# Designing a minibinder against an EFTu-like domain

The target is the translation elongation factor EFTu-like domain-containing protein from *Gemmata obscuriglobus*.

Target sequence: MGEAVIGPCDQLPAGAELILTAEHVMRAKGTILVGRVECEVLRVGDRVVAVADRLICRGVAVAIERWMQTLDEVRRGDEVGVLVRGWADFPITPGTRLYRVPRPQDAEPGSESPDRVV

Starting binder sequence: NLVEEKIKESLKIIKAQVKLIKKAIRLKKKGKLTKATILKTQEEIKNLTDDPGLIKPMLFGLAFAINLGFTEEDMDEFEESYSQQVTPEIKQ

The two are predicted to dock like this:
């Protein structure tokens, strides 16, 4: 899911929640955004969106580091590095806002889900 | 001028920090990277500068390198992208 489409910022997916504003952006095996978490919780595997200039860049949080720890989840106030696969050709720079987007159909526990993912 | 000197100093510091991370990568490949050596590497990275903006990203770089298996070539990519970030527009 390391893809982007051109669109205005008001076309963010419904329910997008700000994860962080990038303080630093580095490239190695993908794009690393460093910043302070502003959402209640961020987990590895969460779908993410960044708005870079006029691009809406979609991806997945594939790894999260908090200082010397690789973590599956982090919470508001944590200073973290988030690795997103791809985005090499997109203008992800300091100041870029990273959003978590909800997965389709994961809002109701116990309901049937087309993805059947756990 | 002061802006150019600051940029040159920052780039030299970044190169030295990445060299320390590469040393840790080589130790990990040999099975010789210990917790004590990781802590020493963190202190060495911090001791190269007083600028938090040059320390914090490199500590995350070290963490990713150790935990996600970045190669020395991955750290070259990391260094280049970060160096571009810290070289603001220069006005003549």
């Amino acid at each position: 899911m390391g893809e982007a489409v051109i669109g205005p910022c008001d076309q963010l997916p419904a329910g997008a929640e700000l994860i962080l504003t990038a303080e630093h952006v580095m490239r190695a095996k993908g794009t690393i955004l460093v910043g302070r978490v502003e959402c209640e919780v961020l987990r590895v595997g969460d779908r993410v969106v960044a708005v870079a200039d006029r691009l809406i860049c979609r991806g997945v949080a594939v790894a999260i580091e908090r200082w010397m720890q690789t973590l599956d989840e982090v919470r508001r106030g944590d200073e973290v590095g988030v690795l997103v696969r791809g985005w090499a050709d997109f203008p992800i720079t300091p100041g870029t806002r990273l959003y978590r987007v909800p997965r389709p159909q994961d809002a109701e526990p116990g309901s049937e889900s087309p993805d059947r993912v756990v | 001028n002061l802006v150019e000197e600051k940029i040159k100093e920052s780039l030299k510091i970044i190169k030295a920090q990445v060299k320390l991370i590469k040393k840790a990568i080589r130790l990990k490949k040999k099975g010789k990277l210990t917790k004590a050596t990781i802590l020493k590497t963190q202190e060495e990275i911090k001791n190269l500068t007083d600028d938090p903006g040059l320390i914090k990203p490199m500590l995350f770089g070290l963490a990713f390198a150790i935990n996600l298996g970045f190669t020395e070539e991955d750290m070259d990519e990391f260094e280049e992208s970060y160096s571009q970030q810290v070289t603001p527009e220069i006005k003549q």

All structures and changes in binding described here are computed, not measured.

## 1. What does methionine do at position 63?

Ala63→Met scores far below the starting design. The binder's small helix 3 alanine rests against target Glu65, whereas methionine reaches Met68 instead, and binder Asn67 loses its hydrogen bond to target Thr70. The longer side chain may disturb a close fit.

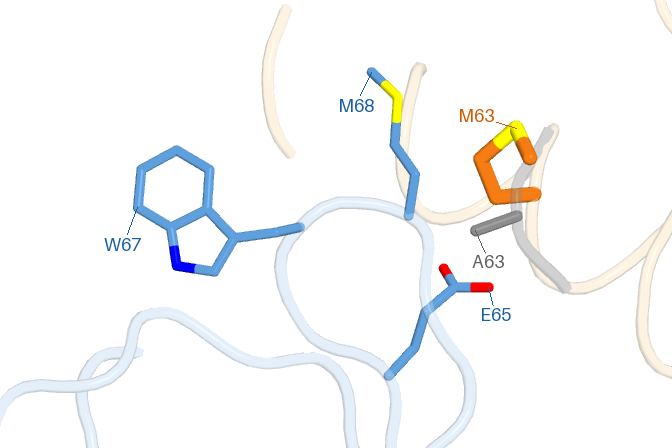
Ala63→Met near target Glu65, Trp67 and Met68, with the old side chain gray, the new one orange and target residues blue. Only one of the repeated predictions is pictured each time, with dashes for its possible hydrogen bonds; the discussion ignores those that don't recur across predictions.

## 2. How does glutamate fare at position 78?

Phe78→Glu is predicted to impair binding. From helix 4, the ring covers target Met26, Ala28 and Ile32. Glutamate keeps the Met26 contact and a backbone hydrogen bond with Arg27 but loses Ala28 and Ile32. A charged group probably suits this nonpolar patch poorly.

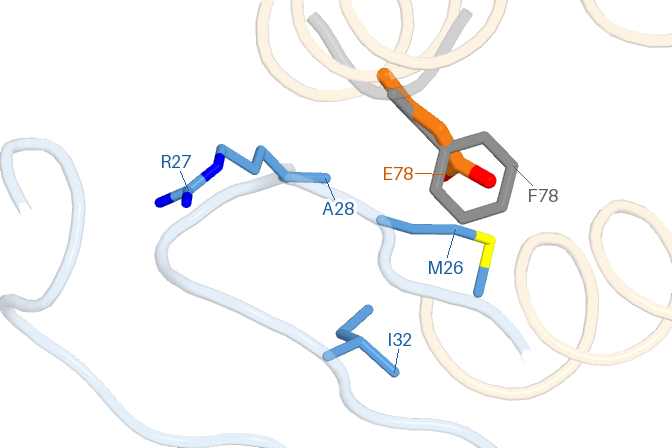
Phe78→Glu beside target Met26, Arg27, Ala28 and Ile32.

## 3. What happens with leucine at position 70?

Phe70→Leu is far inferior by the score. This loop phenylalanine touches target Ala28, Lys29 and Ile32, while leucine reaches only Lys29. Both are hydrophobic, so the ring's size and shape seem to matter.

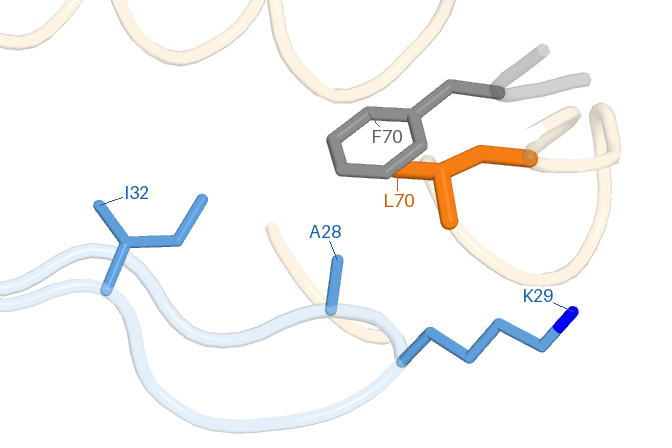
Phe70→Leu with target Ala28, Lys29 and Ile32.

## 4. What does serine bring to position 64?

Phe64→Ser scores well below the working design. The helix 3 ring lies across target Ile32, Glu65, Gly81 and Leu83. Serine offers only a hydrogen bond to Glu65, apparently a poor exchange for covering that strand surface.

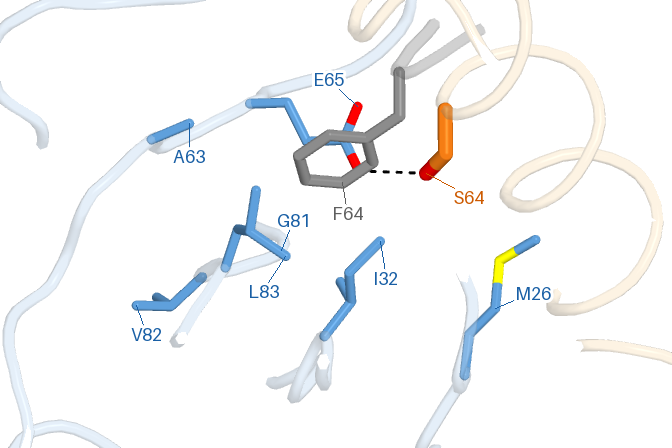
Phe64→Ser among target residues including Ile32, Glu65, Gly81 and Leu83.

## 5. How does tyrosine fare at position 74?

Asp74→Tyr is predicted to impair binding severely. The helix 4 aspartate forms a salt bridge with target Lys29, which neutral tyrosine cannot do. The variant cannot be placed reliably on the target, so its contacts are unknown.

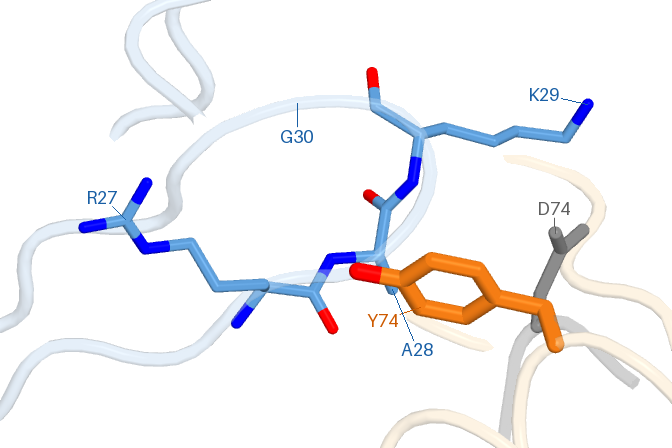
Asp74→Tyr, laid onto the earlier design's pose, near target Arg27, Ala28 and Lys29.

## 6. What follows from phenylalanine at position 54?

Leu54→Phe scores far below the working design. Neither side chain at this helix 3 position holds a lasting contact with the target, yet binder Pro57, Glu77 and Phe78 lose touch with target Met26, Arg27 and Ile32, respectively. The bulkier ring may shift the binder's own packing.

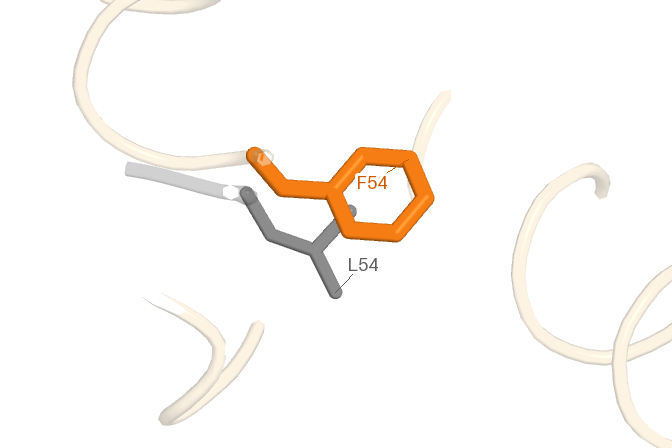
Leu54→Phe, with no target residue close enough to draw.

## 7. What does valine do at position 57?

Pro57→Val is predicted to improve binding and joins the working design. Both residues touch target His24 and Met26. Elsewhere, binder Tyr82 gains a hydrogen bond to His24 as binder Gln85 loses contact with it. Valine restores the backbone NH that proline lacks, which might steady helix 3, though the contacts do not settle the cause.

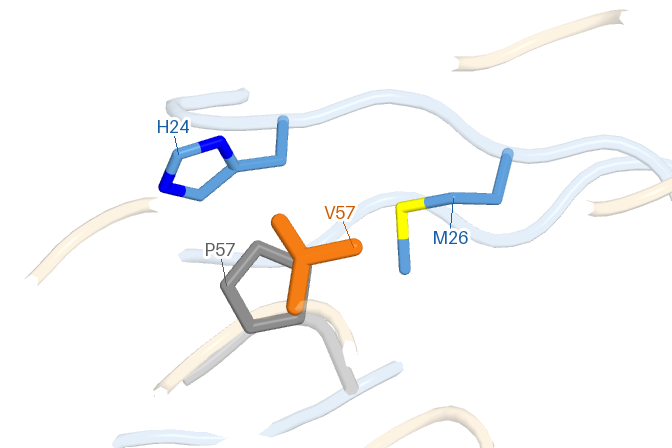
Pro57→Val against target His24 and Met26.

## 8. What happens with glutamine at position 59?

Leu59→Gln scores about level with the working design and is not kept. The helix 3 leucine leans on target Trp67, while glutamine only grazes Trp67 and Met68. That hydrophobic contact appears to contribute little.

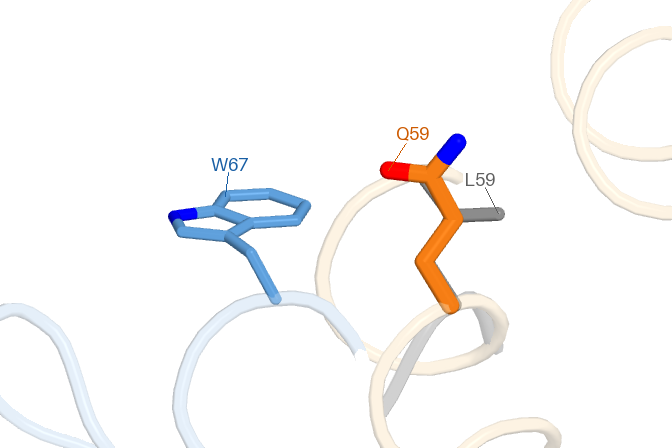
Leu59→Gln beside target Trp67.

## 9. How does tyrosine fare at position 77?

By the score, Glu77→Tyr is much inferior. Both side chains lie against target Arg27, but the binder's neighboring Ser81 loses its hydrogen bond to the Arg27 backbone, and Tyr82 parts from target His24 and Met26. Helix 4 may sit less well with a bulky, neutral ring facing the positive arginine.

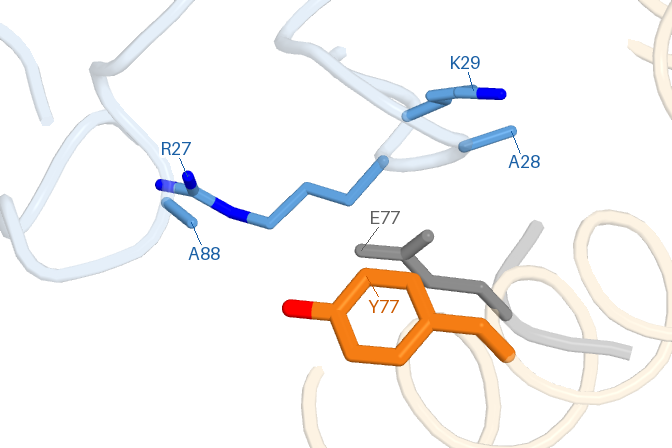
Glu77→Tyr near target Arg27, Ala28, Lys29 and Ala88.

## 10. What does glycine do at position 81?

Ser81→Gly brings a large predicted loss of binding. Serine touches target Arg27 and hydrogen-bonds to its backbone. Glycine does neither, and binder Phe78 loses its own backbone bond to Arg27. The hydroxyl probably helps anchor helix 4, which flexible glycine may also loosen.

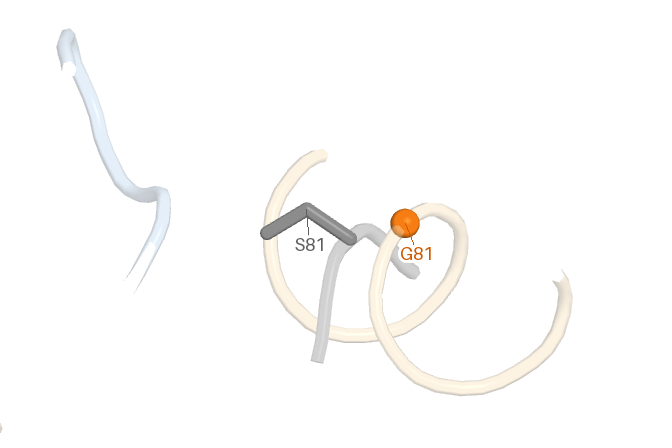
Ser81→Gly, with the old binder laid onto the new pose and no target residue close enough to draw.

## 11. What does histidine bring to position 67?

Asn67→His scores above the working design and is carried forward alongside Val57. This helix 3 position keeps its hydrogen bonds to target Glu65 and Thr70, while a bond to the Met68 backbone gives way to packing against that residue. The imidazole ring plausibly helps by combining polar atoms with a broader surface. The bond from binder Tyr82 to target His24 disappears, so it seems dispensable.

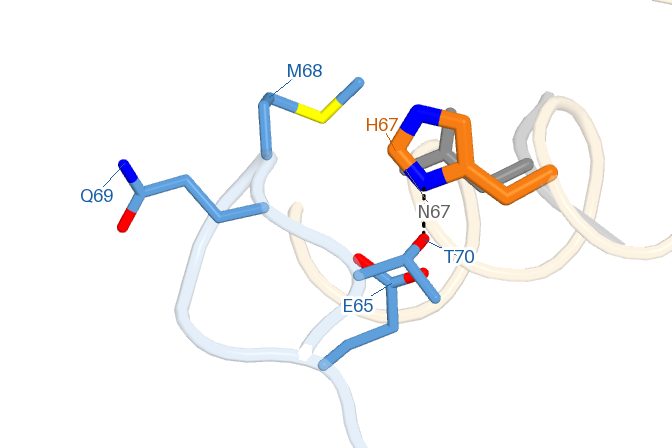
Asn67→His with target Glu65, Met68, Gln69 and Thr70.

## 12. What follows from lysine at position 9?

Glu9→Lys leaves predicted binding essentially unchanged and is set aside. Neither residue on helix 1 engages the target consistently, which probably explains why reversing the charge matters so little.

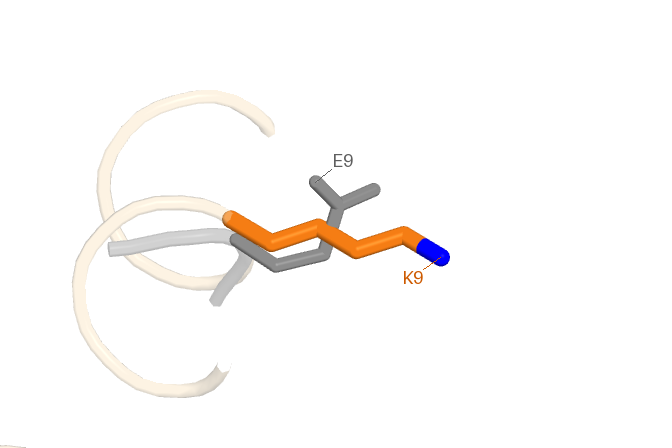
Glu9→Lys, with no target residue within drawing range.

## 13. How does leucine fare at position 58?

Met58→Leu scores far below the working design. Neither makes sustained contact with the target from helix 3, but binder Phe78 loses its backbone bond to target Arg27, and binder Lys56 and Glu77 also lose packing. Branched leucine may fit the binder's fold differently; direct contacts offer no explanation.

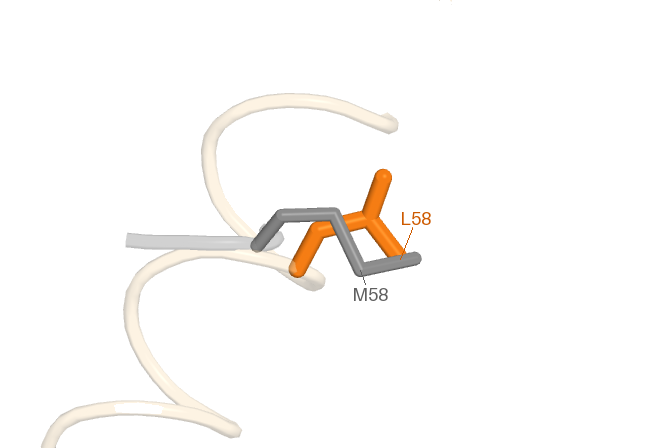
Met58→Leu, with no target residue near enough to show.

## 14. What happens with leucine at position 66?

Ile66→Leu is predicted to impair binding sharply. Isoleucine on helix 3 only brushes target Met68, and leucine has no persistent contact. Further away, binder Lys56 loses its salt bridge to target Glu23, and Phe78 leaves target Ile32. Moving a single branch point may be enough to reposition the helix.

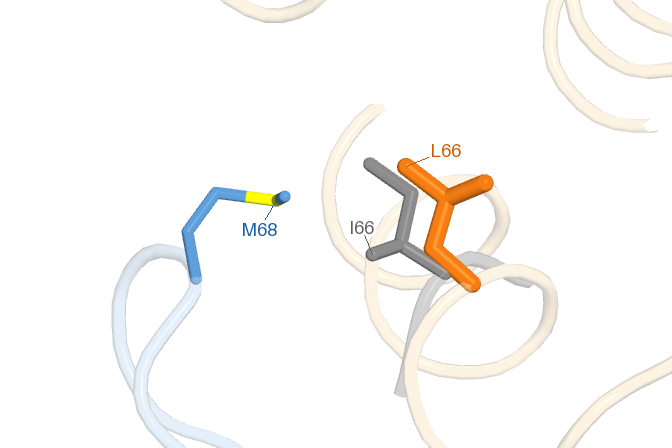
Ile66→Leu near target Met68.

## 15. What does phenylalanine do at position 38?

Ile38→Phe is inferior by the score. From helix 2, the ring turns a glancing touch on target Met68 into a fuller contact. Meanwhile, binder Asp74 loses its salt bridge to target Lys29, and Phe78 loses target Ile32. Those losses seem to outweigh the local gain.

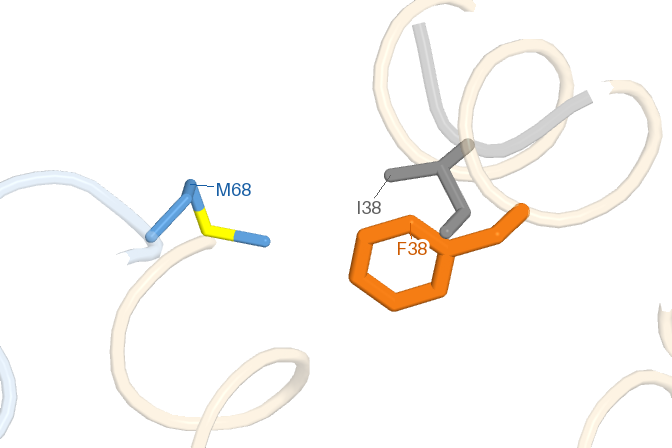
Ile38→Phe beside target Met68.

## 16. What does leucine bring to position 74?

Asp74→Leu scores well below the working design. Leucine touches target Ala28 instead of pairing with Lys29, and binder Phe78 loses its backbone bond to target Arg27. Together with step 5, this suggests that the position needs its negative charge.

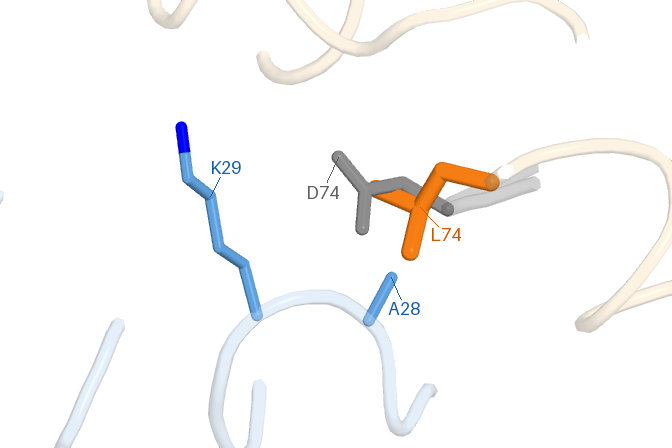
Asp74→Leu with target Ala28 and Lys29.

## 17. How does leucine fare at position 64?

With Phe64→Leu, predicted binding falls steeply. Leucine retains target Ile32 and Glu65 but misses Gly81 and Leu83. Like serine in step 4, it covers less of this surface, suggesting that the full ring is needed to span it.

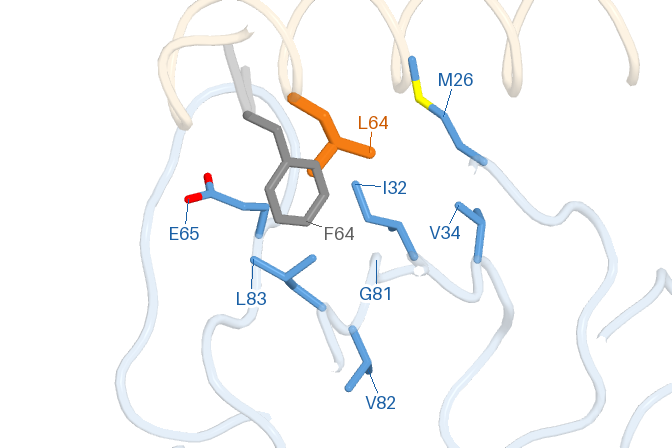
Phe64→Leu among target residues including Ile32, Glu65, Gly81 and Leu83.

## 18. What follows from glutamine at position 82?

Tyr82→Gln scores about the same as the working design and is not adopted. The helix 4 tyrosine rests on target Met26, whereas glutamine hydrogen-bonds to the backbone of Val25. One interaction may roughly compensate for the other.

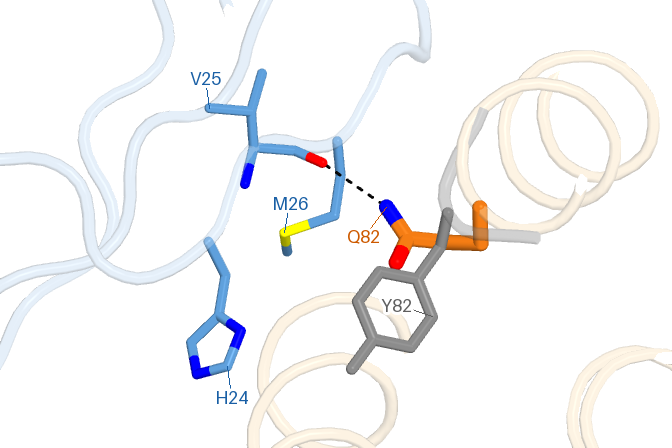
Tyr82→Gln near target His24, Val25 and Met26.

## What does this target want from a binder?

The best design overall carries Pro57→Val + Asn67→His. It scores above the starting design, and its interface is predicted with confidence.

Final binder sequence: NLVEEKIKESLKIIKAQVKLIKKAIRLKKKGKLTKATILKTQEEIKNLTDDPGLIKVMLFGLAFAIHLGFTEEDMDEFEESYSQQVTPEIKQ

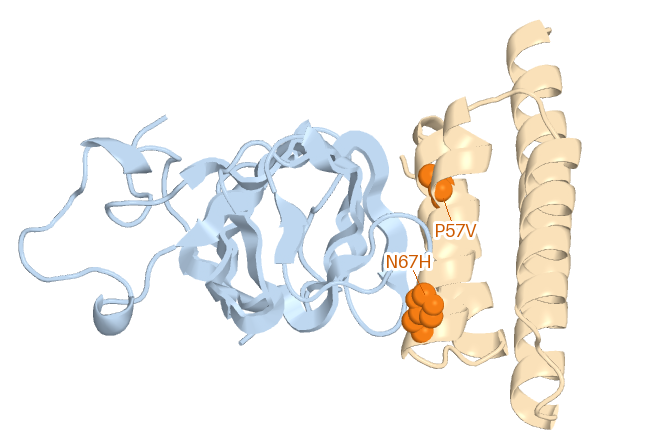
The final complex, with the target pale blue, the binder pale orange and the side chains that differ from the start as orange spheres.

The predictions favor aromatic rings at binder positions 64, 70 and 78, all converging on target Ile32. Binder Phe60 covers neighboring target Val34 and Gly81, though it is never varied. Along helix 3, the preferred residues are valine at 57 against target His24 and Met26, a small alanine at 63, and histidine at 67 bonding to target Glu65 and Thr70.

Around those rings, the models favor matched polar groups: binder Asp74 with target Lys29, Glu77 beside target Arg27, and Ser81 bonding to the Arg27 backbone. Binder Lys56, also untested, pairs with target Glu23 and Glu79. Binder positions 9, 59 and 82 tolerate the replacements tried.

The predictions argue against shrinking the central rings, removing the acids at 74 and 77, putting glycine at 81, or adding bulk at 63. They also favor leaving binder Ile38, Leu54, Met58 and Ile66 alone: these touch the target little or not at all, yet even hydrophobic replacements there impair predicted binding.